# Designing a nanobody against ApaG

The target is the Co2+/Mg2+ efflux protein ApaG from Bacteroidota.

Target sequence: MPMTSDLSSKVTEGIRVNVRCTYVHDESSPRHHYFLFAYKISIINESPFPVQLLRRCWHITDGYGQKREVKGKGVIGKQPHIPPGQSHEYVSGVDFTGPIGRMQGHYIMKRTTDNSLLKVEIPPFVLCYPFLNN

Starting nanobody, numbered sequentially along the chain: EVQLVESGGGQVETGGSLRLSCQASGSTYRINHMAWFRQRPGKEREFVATINMYLGLITYGSSVKGRFTISRDNAKSTVYLQMNSLKPEDTAVYYCYAESYYDDSWGQGTQVTVSS

Modelled complex:
């Protein structure tokens, strides 16, 4: 897939978070300072314990240094249970007024066997408007 | 801020069809996903269908796959849920949901009752 970033990956206590992103050319308008990106998240439970995703927290920085924080319950309205060896996948989007942005953050998950909480890191990733490729 | 208004609920016989609508007001650039959830009597709210507003990717809950169709009218900032082959088990309050960059929004819900 042209203009797709490399895979970003991070493991927290056996929970792997993978991110790939891409520029959404057909829905962007660089001339009007509107840059859309899609990102695909894969959350893979490589631990021996079942977990439930409870909350998400994003820290988003645009190309002008302005910061946004996004917090919410679940992802796309769901708080999925992810048994050992299984995964949950979703796609979401982000827009910027400039050609580059950065996202990072974490999920709060519950290990359902003992109700302990985990702060599962999301690998930082850069969303960059493709340079001039004719 | 996004506000969501559902419509199209009502009573229908088993095997019938209904079409739910959800109109979003506010900035459409801030909505990543729109979705339908439902809460059946005595049950927790469950996922029905979602559509990614940037990519058009659609996912259905297993209990409705093949019978329900989610769609979007971008010009009207509206999503629809076409519900076919309805069963008494589909009786529920159906909620529209929108996920934006800043917050999540839920509609007030619309009652769907499927009679035998």
């Amino acid at each position: 897939m042209p203009m797709t970033s490399d895979l970003s990956s991070k493991v927290t206590e056996g929970i792997r978070v993978n991110v790939r992103c891409t520029y959404v050319h057909d829905e962007s308008s660089p001339r009007h300072h509107y840059f859309l990106f899609a990102y695909k998240i894969s959350i893979i439970n490589e631990s021996p314990f079942p977990v439930q995703l409870l909350r998400r927290c994003w820290h988003i920085t645009d190309g002008y240094g302005q910061k946004r924080e996004v917090k919410g319950k679940g992802v796309i309205g769901k708080q999925p249970h992810i048994p050992p060896g299984q995964s949950h996948e979703y796609v979401s989007g982000v827009d910027f007024t400039g050609p580059i942005g950065r996202m990072q953050g974490h999920y709060i998950m519950k290990r359902t066997t003992d109700n302990s909480l985990l702060k599962v890191e999301i690998p930082p990733f850069v969303l960059c408007y493709p340079f001039l490729n004719n | 801020e996004v506000q969501l208004v559902e419509s199209g609920g009502g009573q229908v016989e088993t095997g019938g069809s209904l079409r739910l609508s959800c109109q979003a007001s506010g900035s459409t650039y801030r909505i990543n996903h729109m979705a339908w959830f439902r809460q059946r009597p005595g049950k927790e709210r469950e996922f029905v269908a979602t559509i990614n507003m940037y990519l058009g990717l659609i996912t259905y809950g297993s209990s409705v796959k093949g019978r329900f169709t989610i769609s979007r009218d971008n010009a009207k900032s509206t999503v629809y849920l076409q519900m076919n082959s309805l069963k008494p088990e589909d009786t529920a309050v159906y909620y529209c949901y929108a996920e934006s960059y800043y917050d999540d929004s839920w509609g007030q819900g619309t009652q769907v009752t499927v009679s035998s």

All structures and outcomes here are computed predictions, and none comes from an experiment.

## 1. What does Y97Q do in CDR3?

Y97Q ranks worse than the starting design, which is kept. The binder's Tyr97 lies against the target's Ile76 and Gly77 and hydrogen-bonds to the Gly77 backbone. The mutant cannot be placed reliably, perhaps because glutamine offers no flat ring to cover this loop.

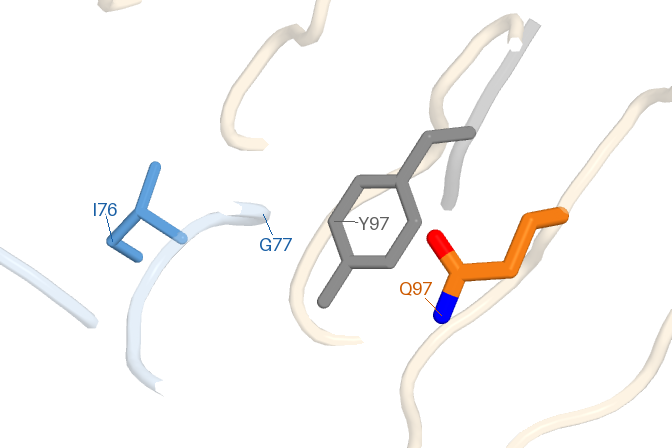
Y97Q beside the target's Ile76 and Gly77, with the old side chain gray, the new one orange and target residues blue. In every panel, a dashed line is a polar contact in that particular model; only those that persist from model to model count as bonds in the text.

## 2. How does Y54F/Y101R compare?

With Y54F/Y101R, predicted affinity rises sharply, and this becomes the best design so far. In CDR2, Tyr54 touched the target's Leu36 and Gly93. Phe54 keeps these and also reaches Val24, Glu27, Ala38 and Ser92, a partly nonpolar patch that may suit a ring without a hydroxyl.

In CDR3, Tyr101 rested on the target's Val94 and hydrogen-bonded to the Asp95 backbone. Arg101 runs along Gly93 to Asp95, forms a salt bridge with Asp95 and hydrogen-bonds to Tyr34. The binder's Arg30 also no longer sits close to the like-charged target Arg68. The gain cannot be assigned to either change alone.

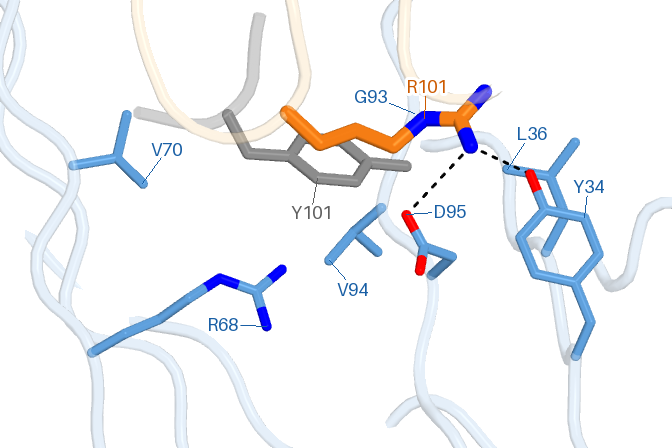
Y101R with the target's Tyr34, Gly93, Val94 and Asp95.

## 3. What happens with E99W/R101V?

E99W/R101V is inferior by the score to the best design so far. In CDR3, Trp99 leans on the target's Arg56 and Ile76 but gives up Glu99's hydrogen bond to Ser92. Val101 meets the target's Trp58, Ile60 and Val94, without arginine's links to Tyr34 and Asp95. The salt bridge from the binder's Asp104 to the target's Arg56 also disappears. The new nonpolar contacts apparently do not repay the polar ones lost.

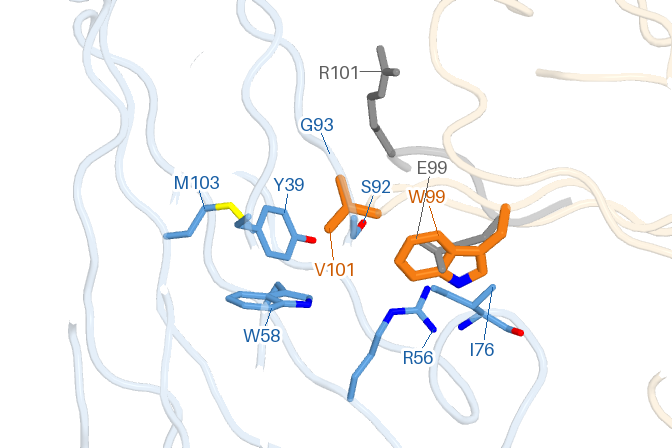
E99W/R101V among the target's Arg56, Trp58, Ile76 and Ser92.

## 4. Where does H33I/F54S rank?

H33I/F54S ranks far worse, and its binding position is uncertain. His33 in CDR1 touches the target's Ile76 and hydrogen-bonds to the Val91 backbone, a bond an isoleucine side chain cannot make. Serine is too small to cover Phe54's patch. Either loss could be responsible.

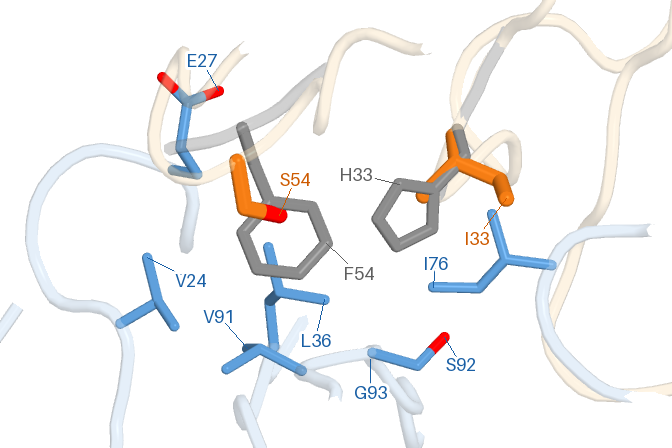
H33I/F54S overlaid on the earlier pose, near the target's Leu36, Ile76 and Val91.

## 5. What about F54W/R101Y?

F54W/R101Y is predicted to impair binding severely and gives no dependable model of the complex. Tryptophan may be too bulky for the patch around the target's Leu36, while the return to Tyr101 removes the charge that pairs with the target's Asp95. Their effects cannot be separated here.

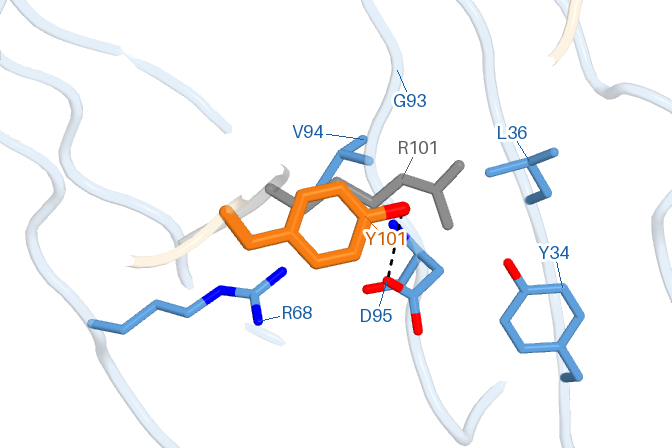
R101Y beside the target's Tyr34, Val94 and Asp95.

## 6. How does R30K/Y102T fare?

R30K/Y102T is superior by the score, and both changes are carried forward. In CDR1, Lys30 preserves the salt bridge that Arg30 makes with the target's Asp95 in the preceding design. In CDR3, Tyr102 lay against the target's Arg68, whereas Thr102 only grazes Val70. The binder's Glu99 gains contact with the target's Arg56. A smaller residue at 102 may let the loop settle, but the contacts do not clearly explain the gain.

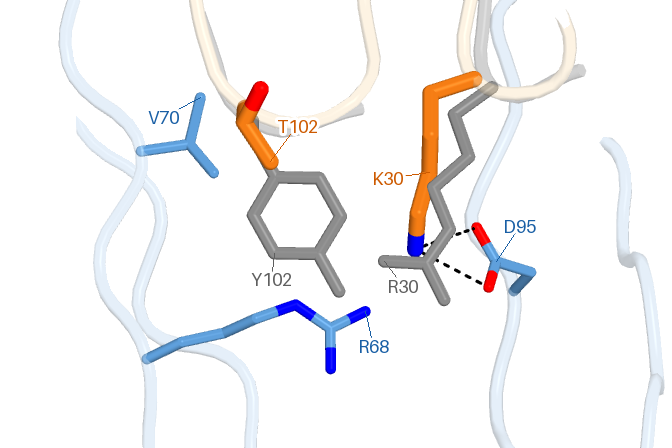
R30K/Y102T with the target's Arg68, Val70 and Asp95.

## 7. What does R101Q do?

Predicted affinity falls steeply with R101Q, and no trustworthy pose emerges. Glutamine can still form hydrogen bonds, but it is shorter than arginine and neutral. This single change suggests that the binder needs Arg101's charge, reach or both to engage the target's Asp95 and Tyr34.

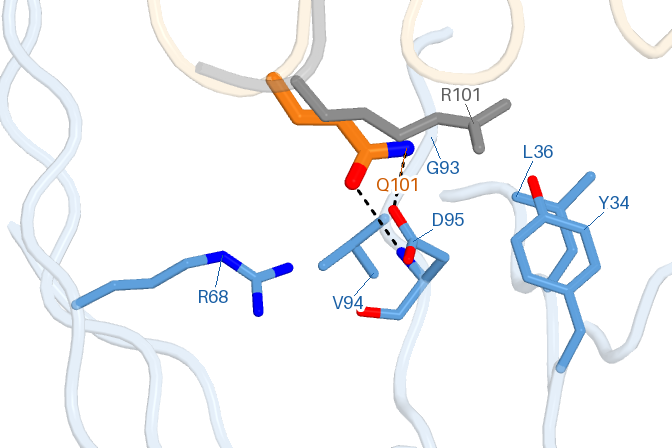
R101Q near the target's Tyr34, Gly93 and Asp95.

## 8. What is the effect of D104Y?

D104Y is far inferior by the score. Asp104 in CDR3 forms a salt bridge with the target's Arg56, while the mutant has no reliable placement. Losing the negative charge, adding a bulky ring, or both could account for this.

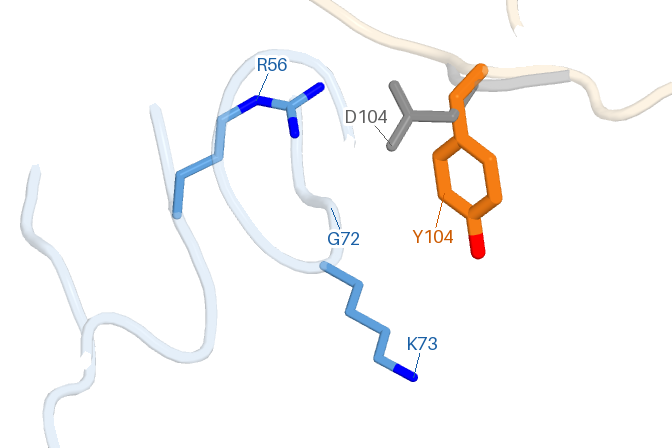
D104Y superposed on the earlier pose, by the target's Arg56, Gly72 and Lys73.

## 9. How does Y97R/T102S do?

Y97R/T102S ranks much worse, leaving the interface unresolved. The binder's Thr102 has only a faint contact with the target's Val70, so serine seems the lesser disturbance. Arg97 is the likelier cause, since it removes the ring from the target's Ile76 and Gly77 and brings positive charge toward Arg56 and Lys73.

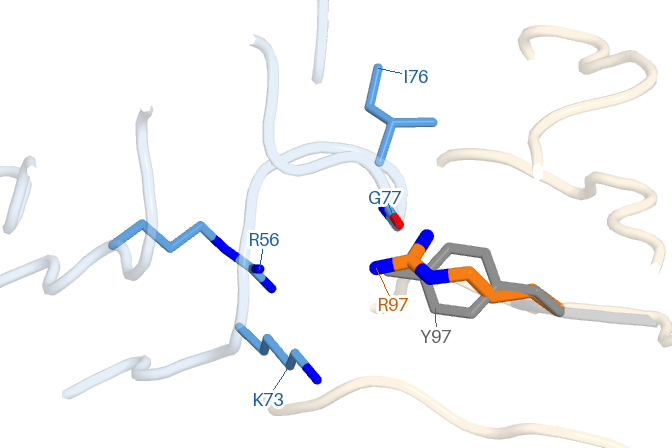
Y97R laid onto the earlier pose, with the target's Arg56, Lys73, Ile76 and Gly77.

## 10. What follows from F54Y/D104W?

F54Y/D104W causes a large fall in predicted affinity, and the pose becomes doubtful. Tyr54 restores a hydroxyl beside the target's Leu36, which the starting design accommodated. Trp104 removes the salt bridge to the target's Arg56. Given the D104Y result, the change at 104 may be enough to explain the fall.

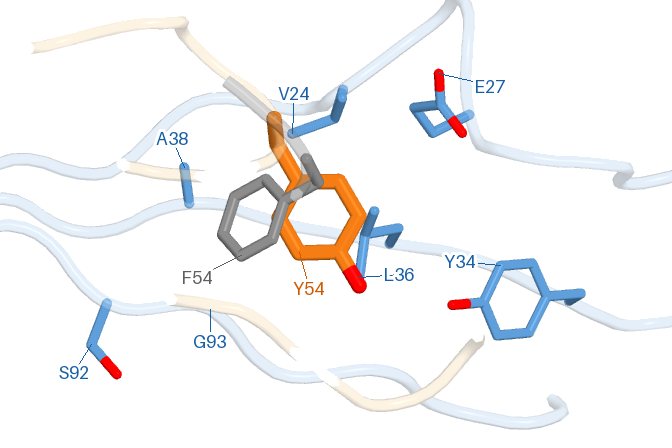
F54Y among the target's Val24, Glu27, Leu36 and Ala38.

## 11. What does Y29F do in CDR1?

Y29F is predicted to improve binding and becomes the best design so far. Both the old and new rings rest against the target's Tyr34, so the hydroxyl appears unnecessary there. Elsewhere, the binder's Glu99 loses its hydrogen bond to the target's Ser92. These contacts leave the improvement unexplained.

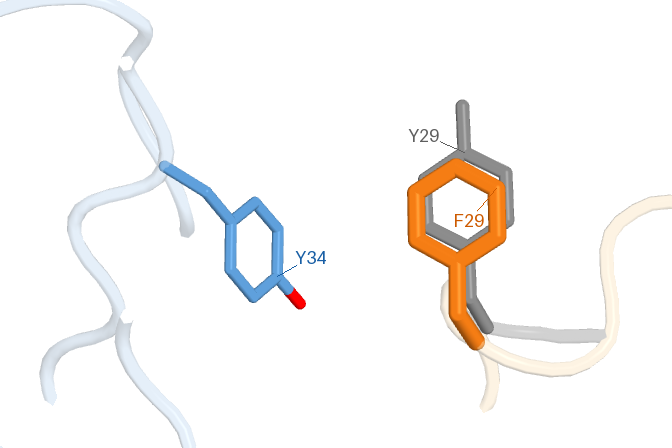
Y29F next to the target's Tyr34.

## 12. How does F54G/R101S compare?

By the score, F54G/R101S is greatly inferior, with no convincing bound arrangement. Glycine removes the ring that covers the target's Leu36 and its neighbors. Serine lacks the length and charge to replace Arg101 at the target's Asp95. Both losses probably matter.

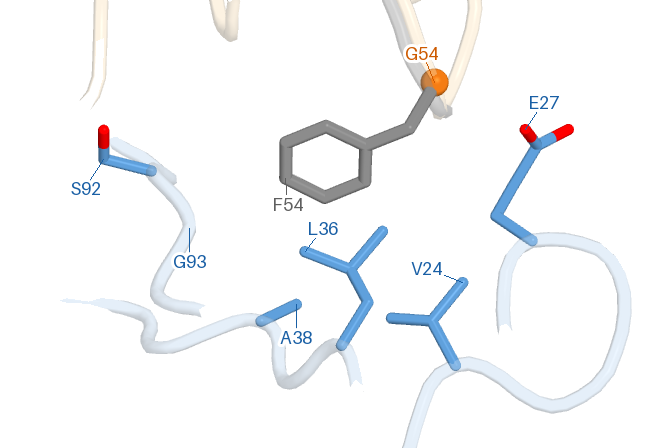
F54G overlaid on the earlier pose, by the target's Val24, Leu36, Ala38 and Gly93.

## 13. What does D104Y do alongside Phe29?

D104Y again ranks far worse and cannot be positioned with confidence. With Phe29 in place, the design still appears to depend on a small acidic residue at 104 facing the target's Arg56.

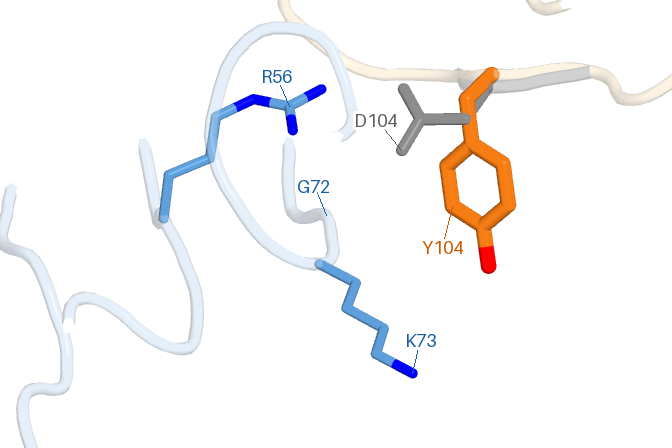
D104Y superposed on the earlier pose, near the target's Arg56, Gly72 and Lys73.

## 14. What happens with F54R?

F54R is predicted to impair binding heavily, and the modelled complex is unreliable. Arginine might seem a partner for the target's Glu27, but Phe54 also covers the nonpolar Val24, Leu36 and Ala38. A flexible, charged side chain is probably a poor substitute on that surface.

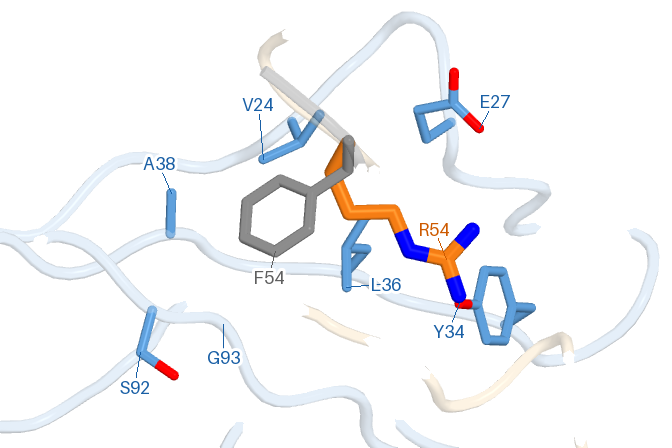
F54R with the target's Val24, Glu27, Leu36 and Ala38.

## 15. What is the effect of N32L?

N32L lowers predicted affinity greatly and is not kept. Asn32 in CDR1 touches the target's Gly93 and hydrogen-bonds to its backbone and to Ser92. Leucine still touches Gly93 but makes neither bond. The binder's His33 picks up a hydrogen bond to Ser92, yet Lys30 loses its salt bridge to the target's Asp95, and Phe54 and Arg101 lose contact with Glu27 and Val94, respectively. The asparagine amide seems to hold the surrounding interface in register.

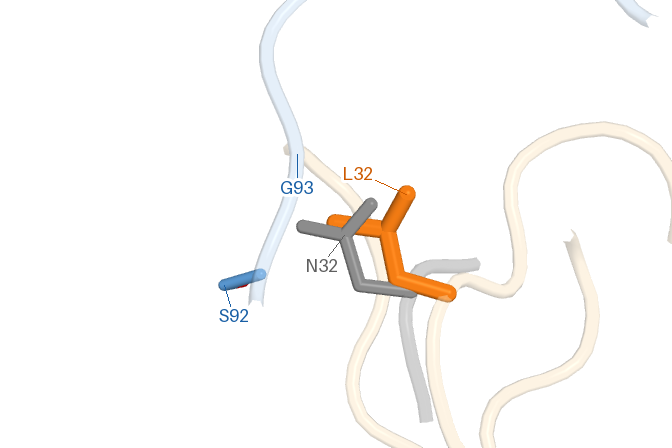
N32L beside the target's Ser92 and Gly93.

## Which design ranks best overall?

The design from mutant 11 carries Y29F/R30K/Y54F/Y101R/Y102T. It ranks far better than the start, and its interface is predicted with confidence.

Final sequence: EVQLVESGGGQVETGGSLRLSCQASGSTFKINHMAWFRQRPGKEREFVATINMFLGLITYGSSVKGRFTISRDNAKSTVYLQMNSLKPEDTAVYYCYAESRTDDSWGQGTQVTVSS

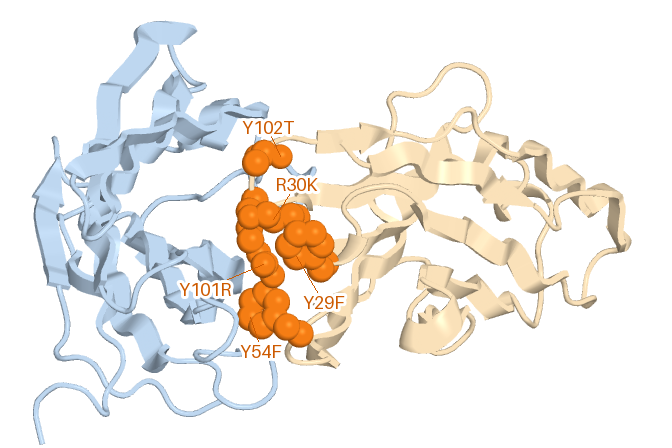
The final complex, with the target pale blue, the binder pale orange and the side chains that differ from the start as orange spheres.

## What does ApaG want from a binder?

Along the target strand from Val91 to Asp95, the predictions favor hydrogen bonds and positive charge. The binder's Asn32 and His33 supply the hydrogen bonds, while Lys30 and Arg101 pair with Asp95. Beside this strand, they favor phenylalanine at binder position 54, over the target's Val24, Leu36 and Ala38, and at position 29, against Tyr34.

The target's Ile76 to Lys78 loop is covered by aromatic residues: the binder's Tyr97 and the framework's Phe37 and Phe47. The target's Arg56 is met by the acidic Glu99 and Asp104. Binder position 102 does not appear to need a large side chain.

The predictions argue against leucine at 32, arginine at 54, glutamine at 97 or 101, and a bulky aromatic at 104. Very small residues or tryptophan at 54, isoleucine at 33, arginine at 97 and tryptophan at 99 also look unfavorable, though each was tried only together with another change.